# Side-chain replacements in a minibinder against a YbhB/YbcL family protein

The target is a YbhB/YbcL family Raf kinase inhibitor-like protein from Alphaproteobacteria.

Target sequence: MAFTLTSPAFQNGQPIPDRHARRRDNLSPFLEWSDPPPGTQSDVLVMEDTDAPSRASRHWVVYDIGGDRRHLAEGRSSKARTEDLPHGVNDFGNLHYDGPDQHPDGKPHTYRFRLAALGIANLPIGPEPDALVVWQAARENMLGEAELIGTYG

Starting binder sequence: MKREVELDLKILKANQSENYIVIRAIDLKTGQKYVISYNKKTKIVEAVLVVENGEVREPEEEILEAVQKNDLLKLLEQ

Predicted structure:
């Protein structure tokens, strides 16, 4: 039984639908996970563009996701709906989801959704943390990690 | 001109924890498939997606109401 992250919107390694793209509907995708490590008290999610420079690669940063959750509903991190779910500052400067975009070279980019299961309920970090602060704190408390890959472009 | 819709849902797969459940279901009347998320504590359906040919879309309002009317926890006991 493996810690697994999936979406009904796209299969691992497959294109992310336009409804989730930054310049289209910019809806955060429905994410579902199963079989988190025993002792999980919270989760952290980071979405990154693996083909972008590291300082411009993080599109979505969520922390303190309750450990009994098994999903984030579609649009849960869209601009008007982030209450009661802490977000870090993404590389667009926002406390919400910013989806994949088209790039000048016209080539598809690979996006990695990383879900860390943690043995603590709340990250010991200040307000409005950036993705690096969030992920570094997550790694210090990580019980396991799951990933989902999508493409766009 | 609201139309009342009744669904005959069969659960295909469920992923649950103490307070939440994500259900994949099919309406036996139409063959339409859904992904449904439900908060077991508040008894509120948090999301419904229609699944068609490997893609998802938002359901019509009457479908959302019909899903909420179903006793999803009772269906899981079958």
């Amino acid at each position: 039984m493996a810690f697994t992250l999936t979406s009904p919107a796209f299969q691992n390694g497959q294109p992310i639908p336009d409804r989730h793209a930054r310049r289209r509907d910019n809806l955060s995708p429905f994410l579902e996970w199963s079989d988190p490590p025993p002792g999980t008290q919270s989760d952290v999610l980071v979405m990154e563009d693996t083909d972008a420079p590291s300082r411009a690669s993080r599109h979505w940063v969520v922390y303190d996701i309750g450990g009994d959750r098994r999903h984030l509903a579609e649009g849960r991190s869209s601009k008007a709906r982030t209450e009661d779910l802490p977000h870090g500052v993404n590389d667009f400067g926002n406390l919400h989801y910013d989806g994949p975009d088209q790039h000048p070279d016209g080539k598809p980019h690979t996006y990695r959704f990383r879900l860390a299961a943690l043995g603590i309920a709340n990250l010991p970090i200040g307000p409005e943390p950036d993705a690096l602060v969030v992920w570094q704190a997550a790694r210090e408390n990580m019980l396991g990690e799951a990933e989902l890959i999508g493409t766009y472009g | 001109m609201k139309r009342e819709v009744e669904l005959d849902l069969k659960i295909l797969k469920a992923n649950q924890s103490e307070n939440y459940i994500v259900i994949r279901a099919i309406d036996l009347k139409t063959g339409q498939k859904y992904v449904i998320s439900y908060n077991k504590k508040t008894k509120i359906v948090e999301a419904v997606l229609v699944v068609e040919n490997g893609e998802v879309r938002e359901p019509e309002e009457e479908i959302l109401e019909a899903v909420q009317k179903n006793d999803l926890l009772k269906l899981l006991e079958q």

All structures and binding outcomes here are computed predictions, and none has been checked by experiment.

## Step 1: A47G

What does removing a methyl group with A47G do? The binder's Ala47, on strand 4, only grazes target Phe30 and Ala73.

Predicted affinity is higher, and this variant becomes the working design. Gly47 still brushes Ala73. Binder Tyr20 gains contact with target His71, while binder Asn15 and Val35 lose target Arg70 and Pro8, respectively. The smaller residue may let the sheet settle differently.

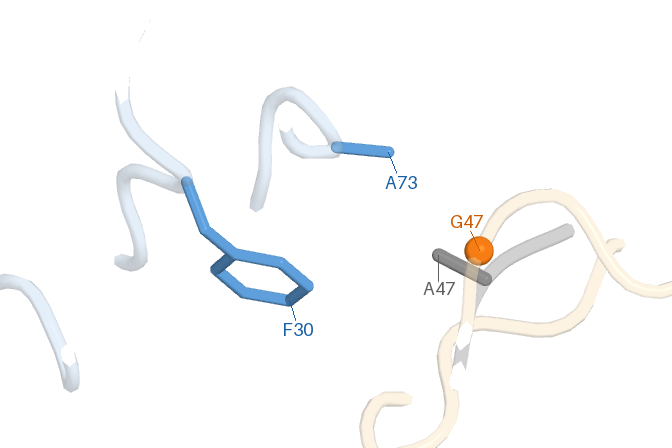
A47G is shown with the old side chain in gray, the new residue in orange, and target Phe30 and Ala73 in blue. Only one of the repeated predictions is pictured each time, with dashes for its possible hydrogen bonds; the text follows the consensus of the predictions, so the two can differ.

## Step 2: R24P

How does R24P fare on strand 2, where binder Arg24 forms a salt bridge with target Glu32?

Computed binding goes down. Pro24 makes no lasting contact with the target. The lost charge pair is a likely cause, and proline may also disturb the strand.

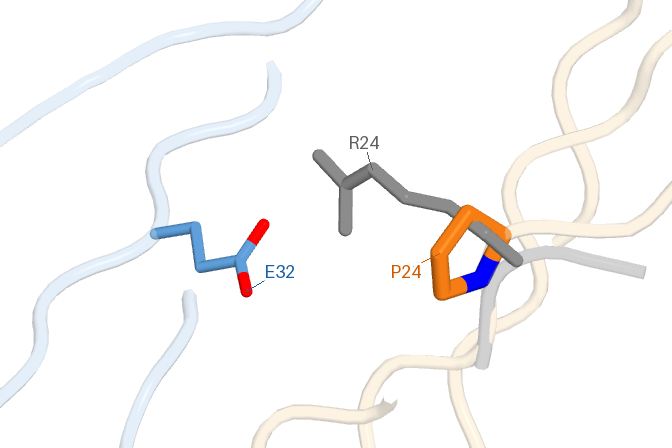
R24P is shown beside target Glu32.

## Step 3: V22H

What follows from V22H? The binder's Val22, on strand 2, rests against target Phe30, Glu32 and His71.

The variant underperforms in silico by a wide margin and cannot be placed reliably on the target. A larger, polar ring probably does not fit the space valine fills.

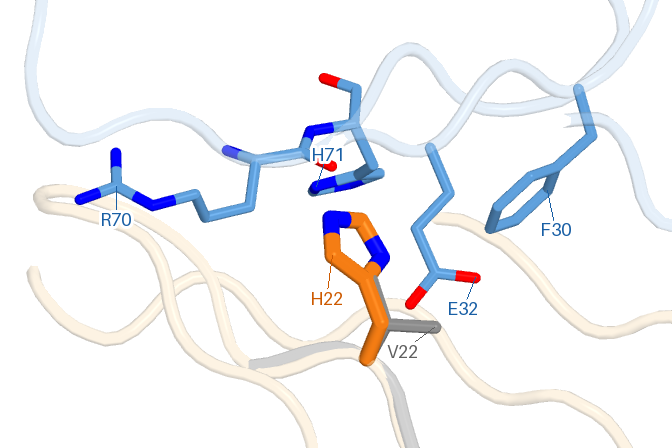
V22H is laid onto the earlier design's pose, with target Phe30, Glu32, Arg70 and His71.

## Step 4: N15H

What does N15H change on strand 1? Binder Asn15 lies against target Glu32 and hydrogen bonds to it and to the backbone of target Trp33.

Predicted affinity is far lower. His15 merely skims Glu32, and both bonds disappear. Binder Tyr20 gains a hydrogen bond to target Arg69, while binder Ser17 loses packing against target Asp68. The ring apparently cannot reproduce the amide's bonding geometry.

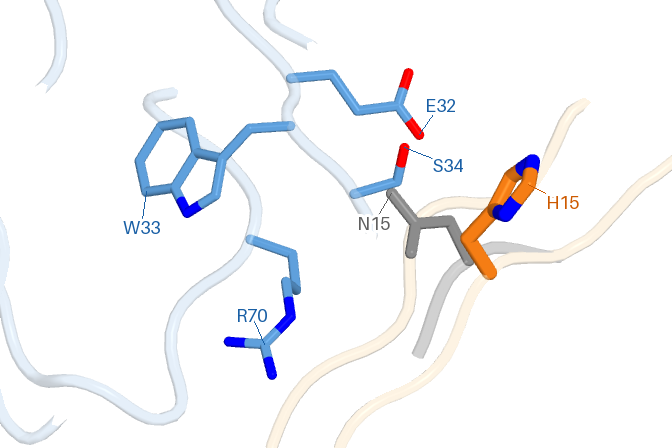
N15H appears with target Glu32, Trp33, Ser34 and Arg70.

## Step 5: E58H

Does E58H matter, given that the binder's loop residue Glu58 sits near the similarly charged target Glu74?

Computed binding is about the same, so Glu58 stays. His58 has only faint contact with Glu74. The repulsion it removes may be weak, perhaps because water screens it.

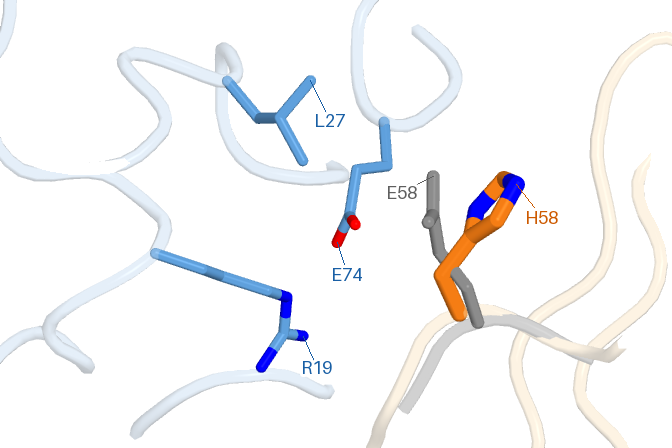
E58H is drawn with target Arg19, Leu27 and Glu74.

## Step 6: V22L

What happens when V22L lengthens the binder side chain that meets target Phe30, Glu32 and His71?

Computed binding goes down sharply, and no dependable bound arrangement emerges. Leucine is hydrophobic like valine yet fares as histidine does, which suggests a limit on size or shape.

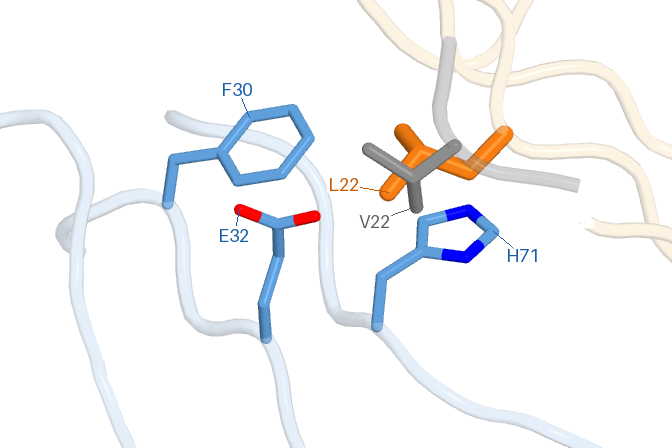
V22L is shown among target Phe30, Glu32 and His71.

## Step 7: S37F

How does S37F affect strand 3? Binder Ser37 sits against target Phe30 and His71 and hydrogen bonds to the latter.

Predicted affinity is much lower, and the binder's placement becomes uncertain. Phenylalanine cannot make the hydrogen bond, and its ring probably collides with the two target rings.

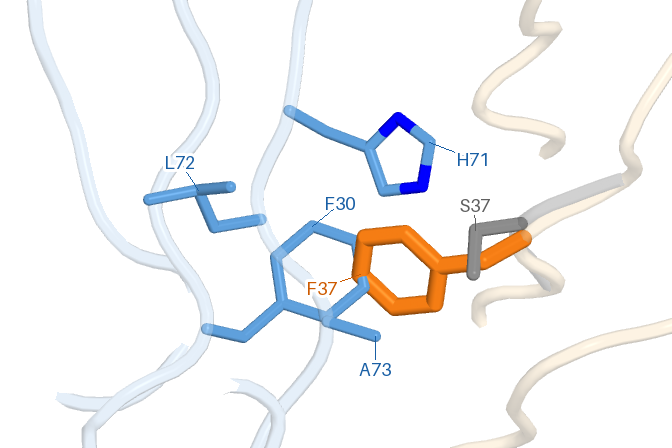
S37F is overlaid on the earlier design's pose, with target Phe30, His71, Leu72 and Ala73.

## Step 8: N15K

What does N15K do in place of binder Asn15's hydrogen bonds to target Glu32 and the Trp33 backbone?

It underperforms the working design in silico. Despite its opposite charge, Lys15 hardly reaches Glu32. Binder Ser17 loses packing against target Asp68 and Arg70, and binder Ser37 loses its bond to target His71. Binder Glu18 nears the like-charged Asp68, while binder Tyr20 gains a bond to target Arg69. As with histidine, losing asparagine's precise hydrogen bonding is the likely cost.

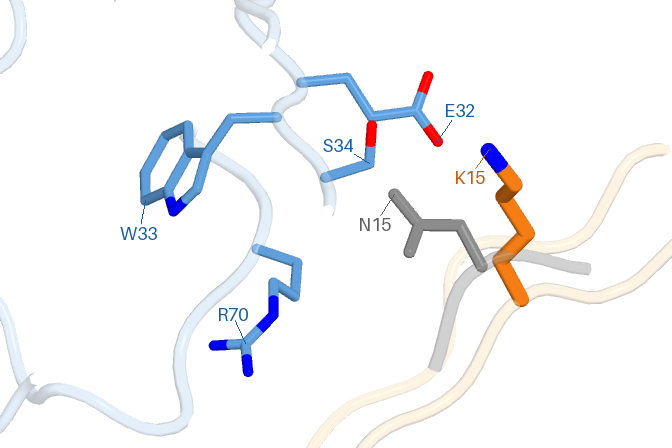
N15K appears with target Glu32, Trp33, Ser34 and Arg70.

## Step 9: S37M

What if S37M puts a flexible side chain where binder Ser37 meets target Phe30 and His71?

Computed binding goes down steeply, with no trustworthy model of the complex. Flexibility does not seem to make up for added bulk here.

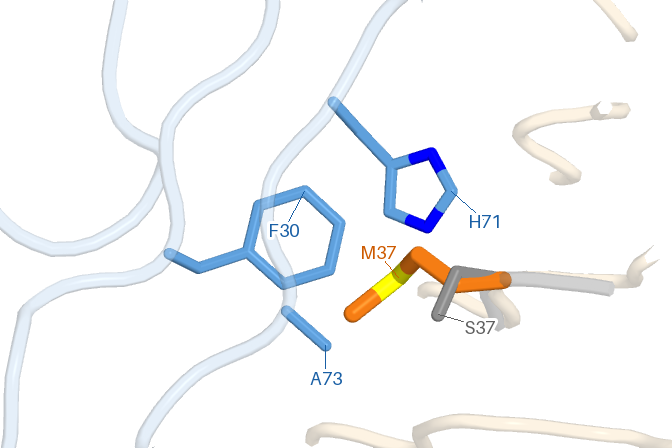
S37M is laid onto the earlier design's pose, with target Phe30, His71 and Ala73.

## Step 10: L49P

What is the effect of L49P on strand 4, where binder Leu49 leans on target Phe30 and Glu74?

Predicted affinity is far lower. The binder shifts, Pro49 only grazes target Pro8, and binder Asn15 loses its hold on target Glu32 and Trp33. Binder Val35 now meets Pro8, binder Glu46 pairs with target Arg81, and binder Glu18 approaches the like-charged target Asp68. Proline removes a hydrophobic contact and may distort the strand, which could explain such distant effects.

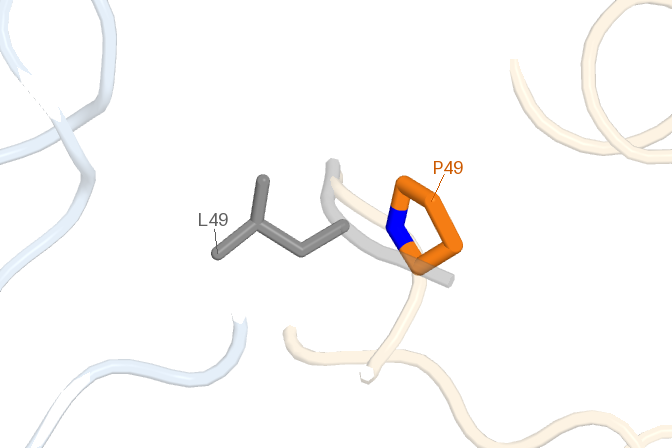
L49P is shown with the old binder laid onto the new pose.

## Step 11: V35F

How does V35F play out on strand 3, where binder Val35 contacts target Phe30?

In silico, the variant underperforms. Phe35 lies against target Pro8 instead, suggesting that the ring cannot take valine's place beside Phe30.

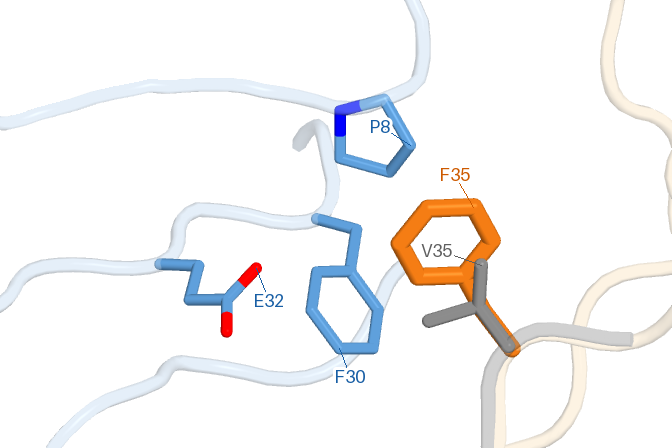
V35F is drawn with target Pro8, Phe30 and Glu32.

## Step 12: S37G

What comes of S37G, which removes the binder side chain that touches target Phe30 and hydrogen bonds to target His71?

Computed binding goes up, and S37G joins A47G in the working design. Gly37 only brushes those rings, but binder Val35 and Leu49 both gain contact with target Pro8. Binder Asn15 loses packing against target Glu32 while keeping its hydrogen bonds. A closer fit of the sheet may be worth more than serine's bond, consistent with the poor showing of bulky residues here.

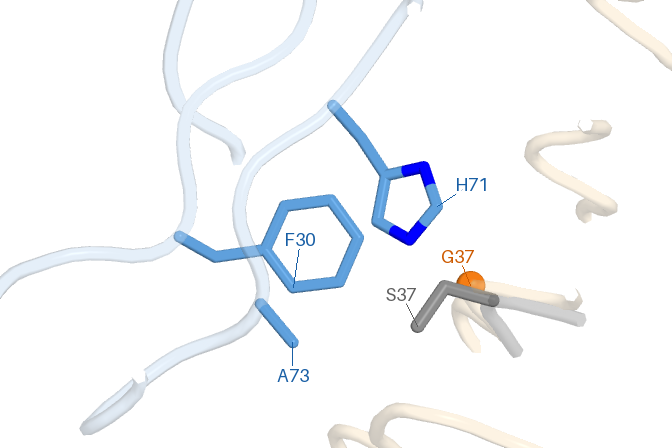
S37G is shown with target Phe30, His71 and Ala73.

## Step 13: V56T

What does a hydroxyl group from V56T do on strand 5? Binder Val56 contacts target Pro8 and Ala9, and its backbone hydrogen bonds to target Arg19.

Predicted affinity is essentially unchanged, and Val56 stays. Thr56 adds hydrogen bonds to Arg19 and the Pro8 backbone but gives up Ala9, while binder Asn15 regains packing against target Glu32. The new bonds may only repay the cost of stripping water from the hydroxyl.

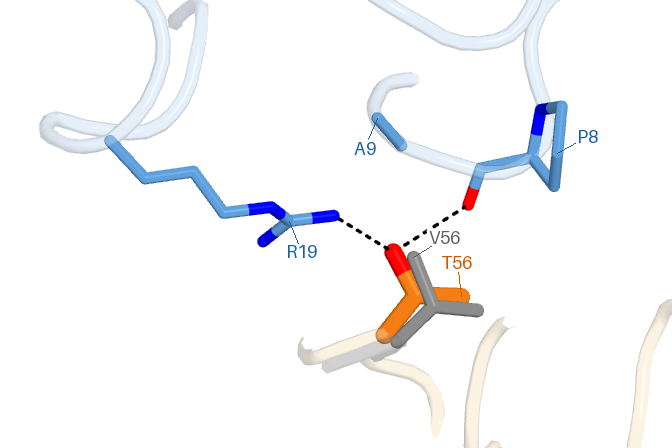
V56T appears with target Pro8, Ala9 and Arg19.

## Step 14: E46D

How does the shorter acid of E46D compare? Binder Glu46, on strand 4, forms salt bridges with target Arg69 and Arg76 and a hydrogen bond with target His71.

Predicted affinity is lower. Asp46 keeps the Arg69 and His71 bonds and rests against His71, and binder Asn15 regains packing against target Glu32, but the Arg76 bridge is gone. Shorter reach is a plausible cause.

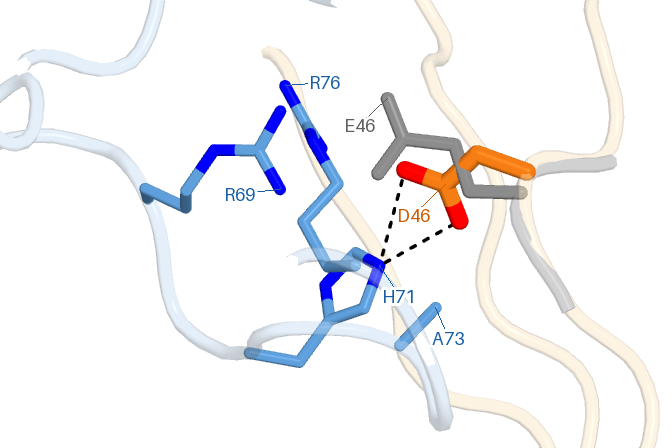
E46D is drawn with target Arg69, His71, Ala73 and Arg76.

## Step 15: I21A

What does I21A do on strand 2, where binder Ile21 has only marginal contact with target His71?

The variant outperforms the working design in silico and takes its place. Ala21 has the same faint contact, so the contacts do not explain the gain.

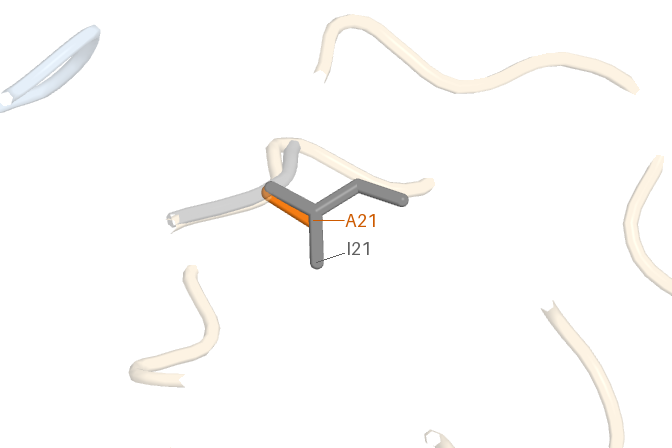
The binder's I21A replacement is shown in close-up.

## Step 16: E46F

What happens with E46F? In the current working design, binder Glu46 pairs with target Arg69 and hydrogen bonds to target His71.

Computed binding goes down a long way. Phe46 lies against target His71 and Ala73 but makes neither polar bond. Binder Val56 loses its bond to target Arg19, binder Glu58 moves away from target Asp25, and binder Asn15 gains packing against target Glu32 and Arg70. Taken with aspartate, this suggests that both charge and reach matter.

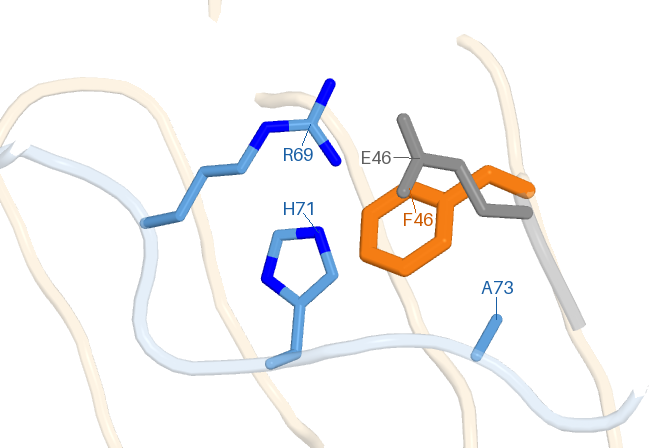
E46F is shown with target Arg69, His71 and Ala73.

## Step 17: Y20W

Does ring size matter in Y20W? Binder Tyr20, on strand 2, lies across target Asp68, Arg69 and His71.

Computed binding holds roughly level, and Tyr20 is kept. Trp20 touches the same residues, so either ring seems able to cover this patch.

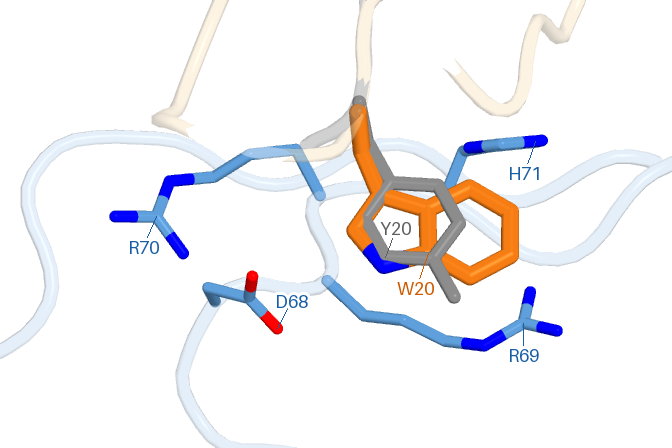
Y20W appears with target Asp68, Arg69, Arg70 and His71.

## Step 18: S17K

How does S17K fare in the binder loop where Ser17 touches target Asp68 and Arg70 and hydrogen bonds to the Asp68 backbone?

It underperforms in silico. Lys17 loses the Asp68 contacts and brings its positive charge against Arg70. Both the missing bond and the repulsion probably contribute.

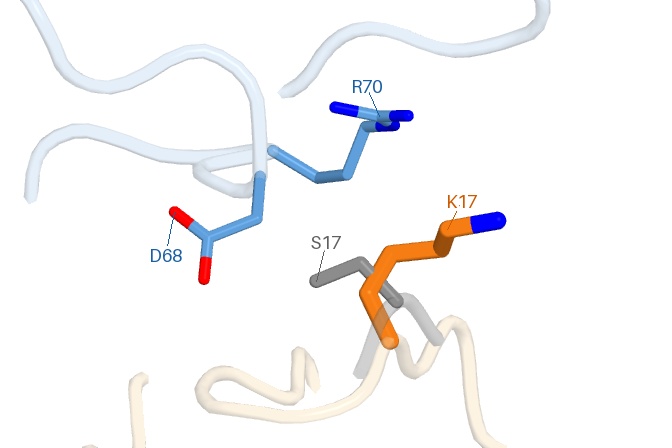
S17K is drawn with target Asp68 and Arg70.

## Step 19: G37L

What does G37L do where binder Gly37 lightly contacts target Phe30 and His71?

Predicted affinity is much lower. Leu37 presses against both residues and target Ala73, but binder Glu46 loses its bonds to target Arg69 and His71, and binder Leu49 leaves target Pro8. Binder Asn15 gains packing against target Glu32 and Arg70, and binder Tyr20 bonds to Arg69. Leucine probably acts as a wedge, making its own contacts at its neighbors' expense.

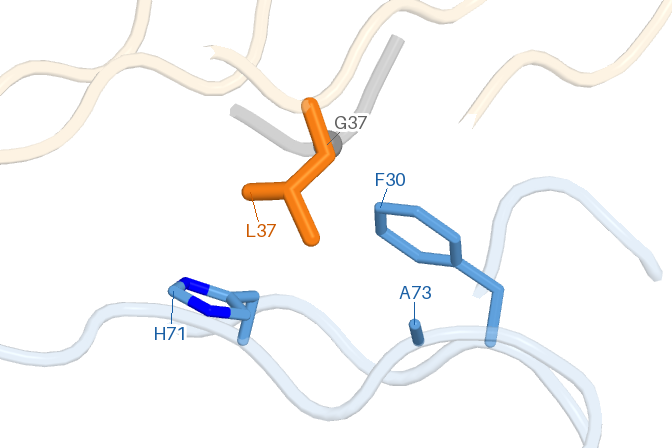
G37L is shown with target Phe30, His71 and Ala73.

## The resulting design and what the predictions favor

The best design of the series carries A47G, S37G and I21A. Its predicted affinity is far higher than that of the starting binder, and its interface is modelled with confidence.

Final binder sequence: MKREVELDLKILKANQSENYAVIRAIDLKTGQKYVIGYNKKTKIVEGVLVVENGEVREPEEEILEAVQKNDLLKLLEQ

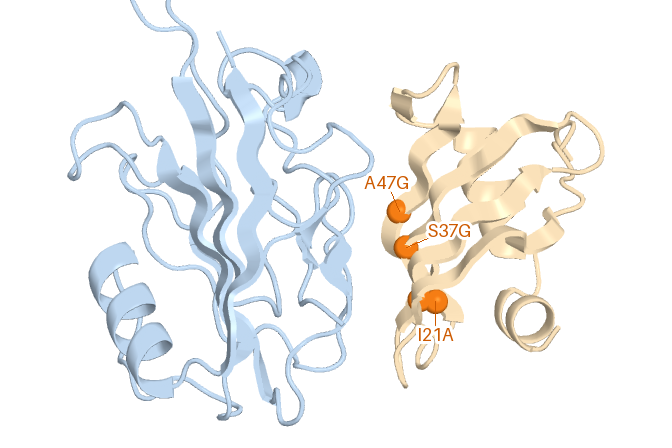
The whole final complex is shown with the target in pale blue, the binder in pale orange, and the side chains that differ from the start as orange spheres.

The predictions favor a binder sheet with little bulk facing target Phe30, His71 and Ala73. Glycine is preferred at binder positions 37 and 47, and alanine at 21, although the reason for the last is unclear. Binder Val22, Val35 and Leu49 supply hydrophobic contact around target Phe30, and the compact valines do better than the larger residues tried in their place.

Around this center, the predictions favor polar side chains of a particular length and shape. Binder Asn15 bonds to target Glu32 and the Trp33 backbone, and binder Arg24 pairs with the same glutamate. Binder Ser17 and the unvaried Asn19 bond to target Asp68, while binder Glu46 reaches target Arg69 and His71. There is more freedom at binder positions 20 (tyrosine or tryptophan), 56 (valine or threonine) and 58 (glutamate or histidine).

On the binder, the predictions argue against added bulk at 22, 35 and 37, proline at strand positions 24 and 49, histidine or lysine at 15, lysine at 17, and a shorter acid or an aromatic ring at 46.